We started with a nanobody that sat across the strands and neighbouring loops of its target, a bacterial protein of the single-strand binding protein family, touching it with all three CDR loops. Every structure here was computed, and every effect on binding was a call based on how a prediction model judged the interface, not a measurement.

The target was: MQKEMLNINGNLINEVEIKVIKGKDGEVKAANFTLFRKMGKVGEKKKEYINCNVYGEKVEFTKEFEKGDFIHVFGYFKEVKKEDKSYRNFIVKHLNKADKTVNEEEE

The starting binder was: EVQLVESGGRLVRTGGSLRLSCAASGDTSRIVLYGWFRQAPGKEREVVAEILSAGSITWHADFVKGRFTISRDNAKNTVYLQMNSLKPEDTAVYYCAADTLGGSGEIEKHWGQGTQVTVSS

This is the structural model for those sequences.
């Protein structure tokens, strides 16, 4: 299946959880965090929670993240079945913190 | 489990001000978002304002146009709605809401019982 690559911006709502998991070729670092955004047409925006997973060397970039930070992620959604329920996880290929001077938000 | 209790709703005159409070209790560490909603007679419940549980990030509905301000005090697990320049059209039951993030990534919404705000001409 082809993956649709997406750019998503949102605010970090929880602390990044970092763990080591067993991969095919040994141990791999993984980071999990959730972003919040409002999306939609002017005057009728809908909120969206995006559960993000980062693997490998890019996990090191997540260590500077703090709750409330404005985060950009690039990647794709992957459906995950857990306890007979389906969830969407966003598999991150590229990420960065937004520059606060660009937005002038009070944070 | 999370419980939300609103207070502060009452009768006020047009142009007046009112502050609503919502106290959260129970497993509040999982709360990621607070909100104020309102439901006027004969209308659907609508979002008024929302605030993240961390940082100072807020959203306000266009119809309040800077008249209403959401805020929070995390030490007290309390969220507020400051309402200024009240109009008769603001008459509604106001509900506090909270979203919790579970261990499986699920989002659950919790509601208070509501507090009546009535704005008289």
């Amino acid at each position: 299946m082809q993956k649709e690559m997406l750019n998503i911006n949102g605010n970090l709502i929880n602390e990044v959880e970092i763990k080591v998991i067993k991969g095919k070729d040994g141990e791999v670092k993984a980071a999990n965090f959730t972003l919040f955004r409002k999306m939609g047409k002017v005057g009728e925006k809908k909120k969206e929670y995006i559960n993000c997973n980062v693997y490998g060397e890019k996990v090191e970039f997540t260590k500077e993240f703090e709750k409330g930070d404005f985060i950009h992620v690039f990647g794709y959604f992957k459906e995950v079945k857990k306890e007979d329920k389906s969830y969407r996880n966003f598999i991150v290929k590229h990420l960065n913190k937004a520059d606060k001077t660009v937005n002038e938000e009070e944070e | 489990e999370v419980q939300l209790v609103e207070s502060g709703g009452r009768l006020v005159r047009t142009g007046g001000s009112l502050r609503l409070s919502c106290a959260a209790s129970g497993d509040t560490s999982r709360i990621v978002l607070y909100g104020w909603f309102r439901q006027a007679p004969g209308k659907e419940r609508e979002v008024v304002a929302e605030i993240l549980s961390a940082g100072s990030i807020t959203w306000h509905a266009d119809f309040v146009k800077g008249r209403f301000t959401i805020s929070r005090d995390n030490a007290k697990n309390t969220v507020y709605l400051q309402m200024n320049s009240l109009k008769p059209e603001d008459t509604a039951v106001y509900y506090c809401a909270a979203d919790t993030l579970g261990g499986s990534g699920e989002i659950e919404k919790h509601w208070g019982q509501g507090t009546q705000v009535t704005v008289s001409s």

I numbered each chain sequentially, without an antibody scheme. In the model, binder Leu33, Leu52 and Trp59 gathered around target Phe36, while binder Asp99 and Ile107 met target Tyr49. The binder's acidic Glu50 paired with target Lys38 and Lys47, and its Asp99 also paired with Lys47. Each round made replacements in the best design so far, which I call the incumbent.

In round one we looked at p.Val32Tyr/p.Ala54Tyr/p.Gly55Lys/p.Trp59Tyr. Binder Val32 had touched target Ile13, Ala54 target Lys67, and Trp59 target Phe36 and Lys38; Gly55 had no steady partner. The predicted call was greatly reduced binding, so the starting design stayed. The variant could not be placed reliably. Perhaps the added bulk crowded the interface, but no single replacement could be blamed.

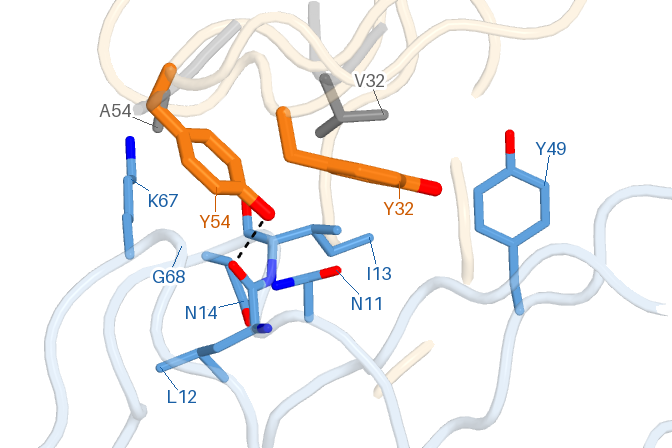
Here are p.Ala54Tyr and p.Val32Tyr, old side chains gray and new ones orange, with target residues including Ile13, Tyr49 and Lys67 in blue. Throughout, dashed lines are the polar contacts of just the one model drawn; the text follows the consensus of the predictions, so the two can differ.

Round two was p.Gly105His, at a CDR3 glycine with no lasting target contact. Modelled in complex, the variant was seemingly a stronger binder, and it became the incumbent. The histidine rested against target Asn51, so the gain probably came from covering surface that glycine, having no side chain, could not reach.

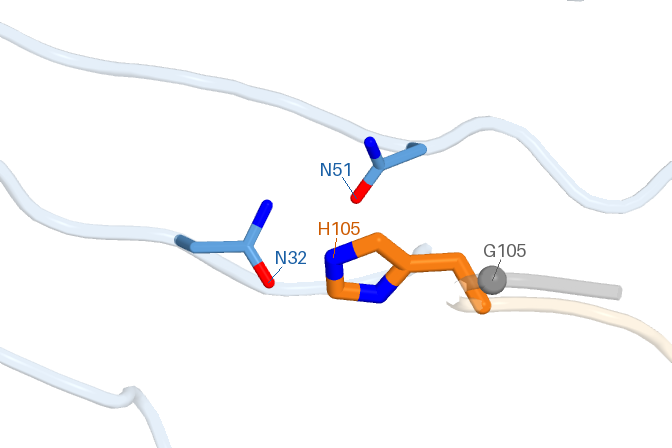
This is p.Gly105His beside target Asn32 and Asn51.

Round three brought p.Val32Ala/p.Glu50Asp. Binder Val32 by then touched target Ile13 and Tyr49, and Glu50 formed salt bridges with target Lys38 and Lys47. Following these replacements, the binder was predicted to hold less tightly, and neither was kept. Alanine retained only target Ile13, and aspartate only target Lys38. Both side chains were shorter, so either may have lacked the reach.

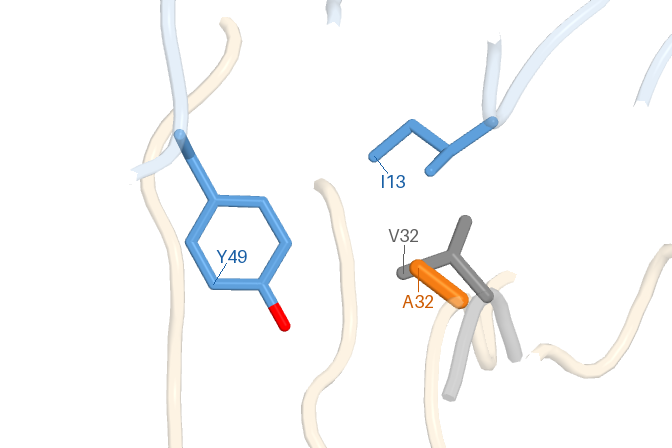
Here p.Val32Ala appears with target Ile13 and Tyr49.

Round four, p.Ser104Asp, changed a CDR3 serine that had no regular partner. It was expected to leave affinity about intact, and the incumbent stayed. The aspartate only grazed target Lys82, and opposite charges meeting so loosely probably offered little.

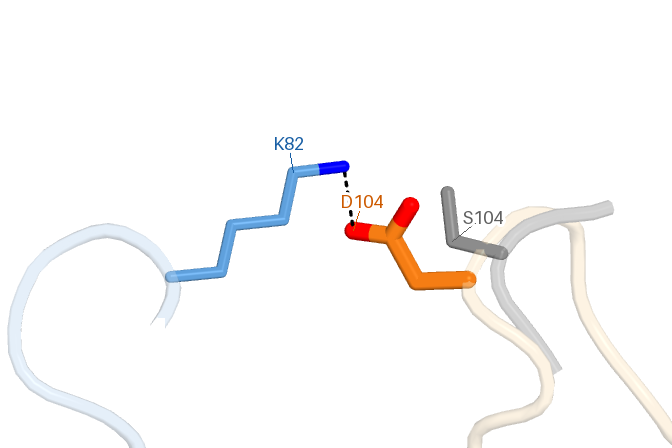
This view shows p.Ser104Asp and target Lys82.

Round five was p.Leu52Val/p.Ile107Val. Binder Leu52 had lain against target Asn11, Ile13 and Phe36, and Ile107 against target Tyr49. The computed annotation was that the pair made binding far worse, so it was dropped. Binder Val52 kept only target Phe36, while Val107 still met target Tyr49. Trimming these hydrophobic side chains plausibly loosened the fit, though their effects were not separated.

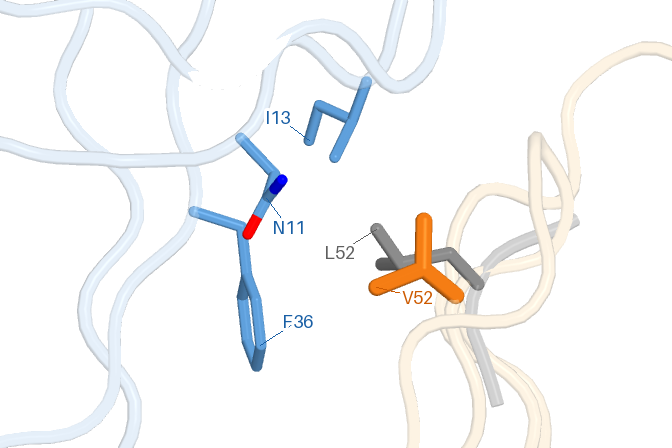
Here is p.Leu52Val among target Asn11, Ile13 and Phe36.

Round six tried p.Val32Leu alone, at the CDR1 valine touching target Ile13 and Tyr49. Under this replacement, predicted affinity moved sharply downward, and valine stayed. No dependable arrangement of the complex emerged. Leucine is also hydrophobic, but longer and branched farther from the backbone, so I inferred that shape mattered here.

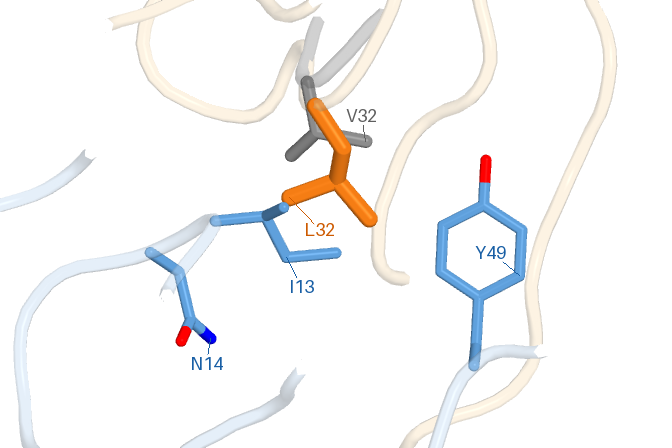
This is p.Val32Leu with target Ile13, Asn14 and Tyr49.

In round seven we looked at p.Val32Ala/p.Ile107Leu. Both old residues had touched target Tyr49, and the valine also target Ile13. The prediction was much reduced binding, leaving the incumbent in place. The model settled on no clear binding position, so it was only a guess that disturbing both neighbours of that tyrosine undid the fit.

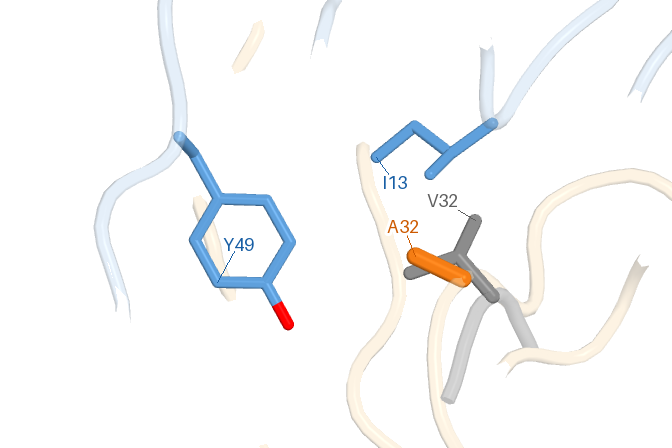
Target Ile13 and Tyr49 are drawn around p.Val32Ala.

Round eight was p.Ala54Leu, where the CDR2 alanine sat against target Lys67. The modelled variant seemed a weaker binder and was set aside. Leucine still touched the same lysine, so the contacts did not explain the loss, although a larger side chain may have fitted awkwardly.

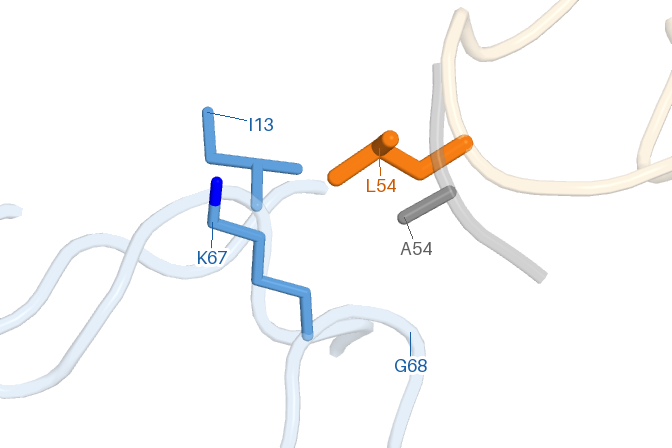
Here p.Ala54Leu is seen with target Ile13, Lys67 and Gly68.

Round nine combined p.Ala54Gln/p.Asp99Ser/p.Leu101Pro/p.Ile107Leu. Binder Ala54, Leu101 and Ile107 had touched target Lys67, Asn14 and Tyr49, respectively. Binder Asp99 had a salt bridge to target Lys47 and a hydrogen bond to target Tyr49. Following these replacements, the binder was predicted to bind far less tightly, and all were discarded. There was no trustworthy complex to read. Losing the acid or constraining CDR3 with proline could have contributed.

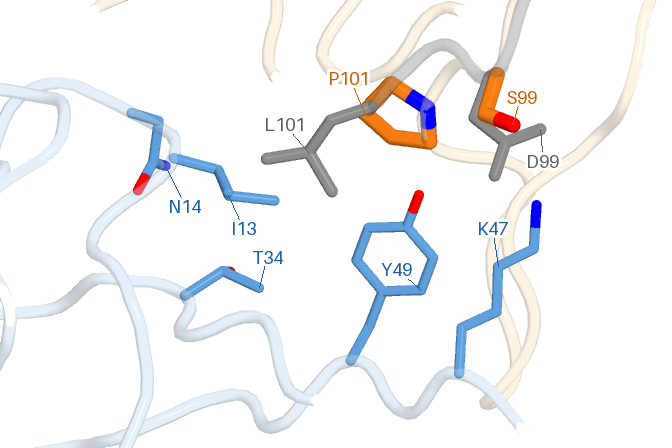
With the variant laid onto the earlier design's pose, p.Leu101Pro and p.Asp99Ser appear near target Asn14, Lys47 and Tyr49.

Round ten combined p.Leu33Tyr/p.Gly55Ser/p.Ile57Asp/p.His105Arg. Binder Leu33 had touched target Phe36 and Lys47, Ile57 target Asn11, and His105 target Asn51, while Gly55 lacked a stable contact. The set was expected to raise affinity, and it gave us a new incumbent.

Binder Tyr33 kept the leucine's partners, and Ser55 reached target Gly68. Binder Asp57 made a hydrogen bond to target Asn11 and a salt bridge to target Lys100. Binder Arg105 lay along target Asn32 and Asn51 and hydrogen-bonded to target Asn53. Together these changes apparently outweighed the loss of binder Glu50's bridge to target Lys47.

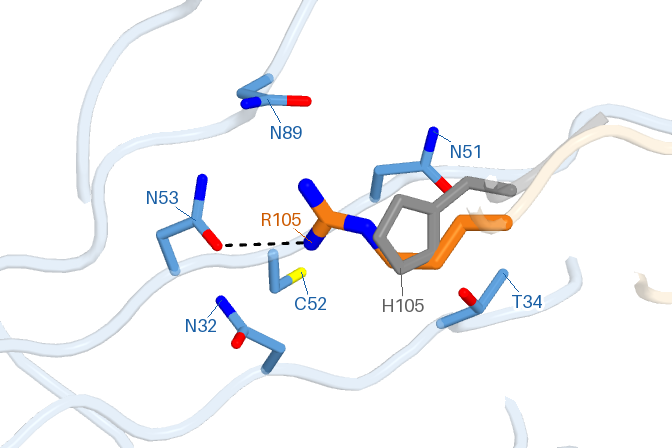
This is p.His105Arg with target Asn32, Asn51 and Asn53.

Round eleven, p.Asp57Thr, replaced the aspartate bonded to target Asn11 and Lys100. The computed annotation was that the binder bound about the same, so aspartate stayed. Threonine lost both bonds and merely brushed target Asn11. That suggested they were worth little overall, perhaps because exposed polar groups are served nearly as well by water.

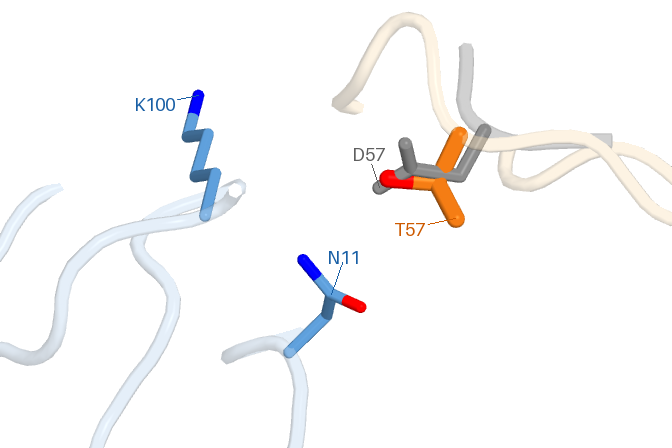
Here is p.Asp57Thr with target Asn11 and Lys100.

Round twelve was p.Glu50Trp, at the glutamate paired with target Lys38. Under this replacement, modelled affinity fell steeply, and the incumbent stood. The binder sat differently, with the tryptophan against target Asn7, His72, Phe74 and His94. A bulky, uncharged ring probably could not be accommodated where the acid had met the lysine.

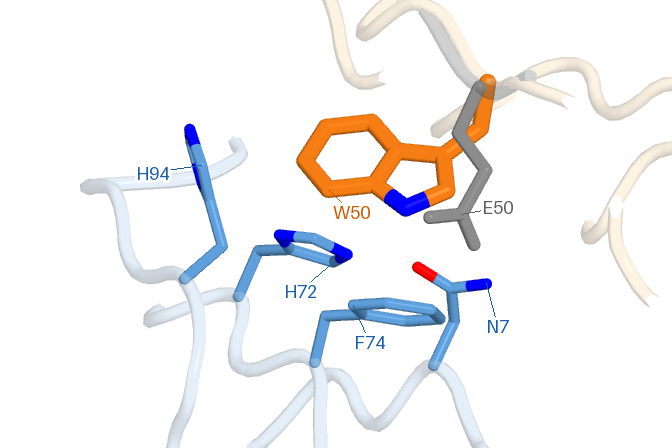
With the old binder laid onto the new pose, p.Glu50Trp appears beside target Asn7, His72, Phe74 and His94.

In round thirteen we looked at p.Tyr33Leu/p.Ser55Gly/p.Asp57Val/p.Arg105Tyr. On the target, the tyrosine had touched Phe36 and Lys47, the serine Gly68, the aspartate Asn11 and Lys100, and the arginine Asn32, Asn51 and Asn53. The predicted call was reduced binding, and nothing was carried forward.

Binder Leu33 kept the same partners, but Gly55 and Val57 only skimmed target Gly68 and Asn11. Binder Tyr105 hydrogen-bonded to target Glu17 and Asn32 and touched target Asn51, and binder Glu50 regained target Lys47. Thinner CDR2 contact may have outweighed those gains, though the cause was not isolated.

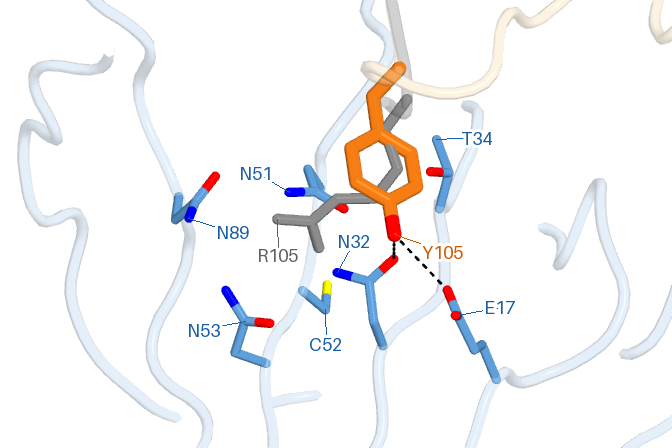
This view shows p.Arg105Tyr with target Glu17, Asn32 and Asn51.

Round fourteen was p.Val32Leu/p.Trp59Gln/p.Leu101Glu/p.Ile107Val. On the target, the valine had met Ile13, the tryptophan Phe36 and Lys38, the leucine Ile13 and Asn14, and the isoleucine Tyr49. Modelled with the target, this variant seemed a far weaker binder and was dropped. Its placement was uncertain. The replacement at binder position 32 had been damaging alone, and making two hydrophobic contacts polar may have added to that.

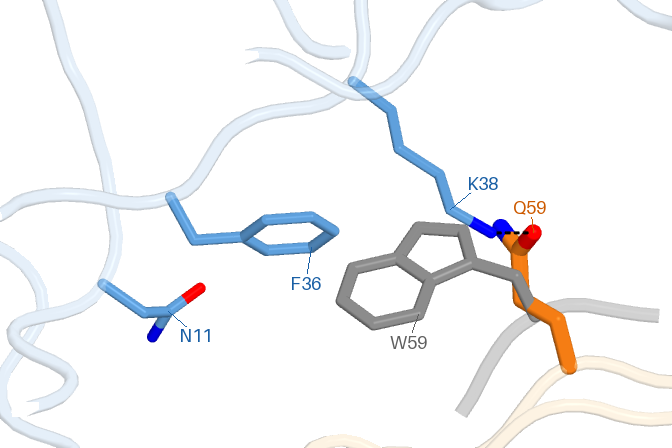
Here p.Trp59Gln appears with target Asn11, Phe36 and Lys38.

Round fifteen brought p.Asp57Asn/p.Arg105Asn. The aspartate had engaged target Asn11 and Lys100, and the arginine target Asn32, Asn51 and Asn53. Following the pair, the binder was predicted to bind about as tightly as the incumbent, which stayed. Binder Asn57 kept the hydrogen bond to target Asn11 without the salt bridge, Asn105 hydrogen-bonded to target Asn32 and Asn51, and Leu52 picked up target Ile13. Neutral amides could apparently stand in for both charges.

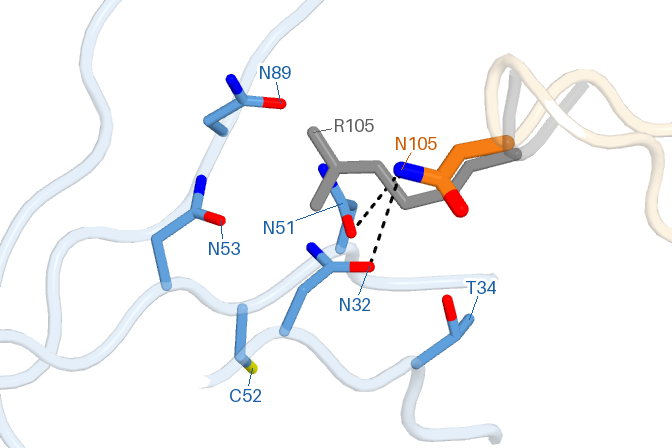
This is p.Arg105Asn among target Asn32, Asn51 and Asn53.

Round sixteen was p.Gly102Ser/p.Lys109Gln. Binder Gly102 had no consistent contact, and Lys109 sat near the likewise positive target Lys47. The pair was expected to raise affinity, and both were kept. The serine found no steady partner either, and the glutamine scarcely met target Lys47. Relief of charge repulsion was a plausible reason, although the serine might also have influenced the loop's shape.

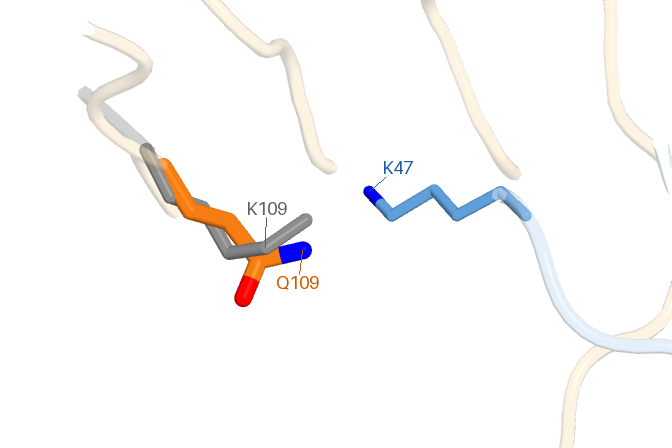
Here is p.Lys109Gln beside target Lys47.

That incumbent was the best design overall, predicted to bind far better than the start, with a confidently modelled interface. It carried p.Leu33Tyr/p.Gly55Ser/p.Ile57Asp/p.Gly102Ser/p.Gly105Arg/p.Lys109Gln.

Its sequence was: EVQLVESGGRLVRTGGSLRLSCAASGDTSRIVYYGWFRQAPGKEREVVAEILSASSDTWHADFVKGRFTISRDNAKNTVYLQMNSLKPEDTAVYYCAADTLSGSREIEQHWGQGTQVTVSS

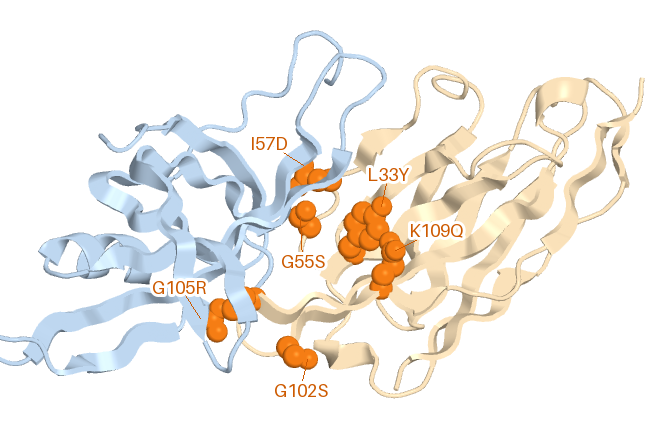
The whole final complex shows the target in pale blue, the binder in pale orange, and side chains that differ from the start as orange spheres.

In this model, binder Ser104 made backbone hydrogen bonds with target Thr34 and Asn51, and the binder's framework Lys65 paired with target Glu105. Binder Arg105 had come to rest on target Asn51 and Tyr87, near the like charge of target Lys82.

So what did this target want from a binder? The predictions favored a closely fitted hydrophobic surface over target Ile13, Phe36 and Tyr49, supplied by binder Val32, Tyr33, Leu52, Trp59, Leu101 and Ile107, though only Val32 among these was tested alone. They favored a small alanine at binder position 54, and keeping the acids Glu50 and Asp99 opposite target Lys38 and Lys47, probably with a neutral residue at binder position 109. Binder position 105 suited a polar side chain able to reach target Asn51, while position 57 accepted several small polar residues. The things to avoid were bulk at binder positions 32, 50 and 54, and trimming or reshaping the central hydrophobic side chains, where even a conservative replacement could carry a large predicted cost.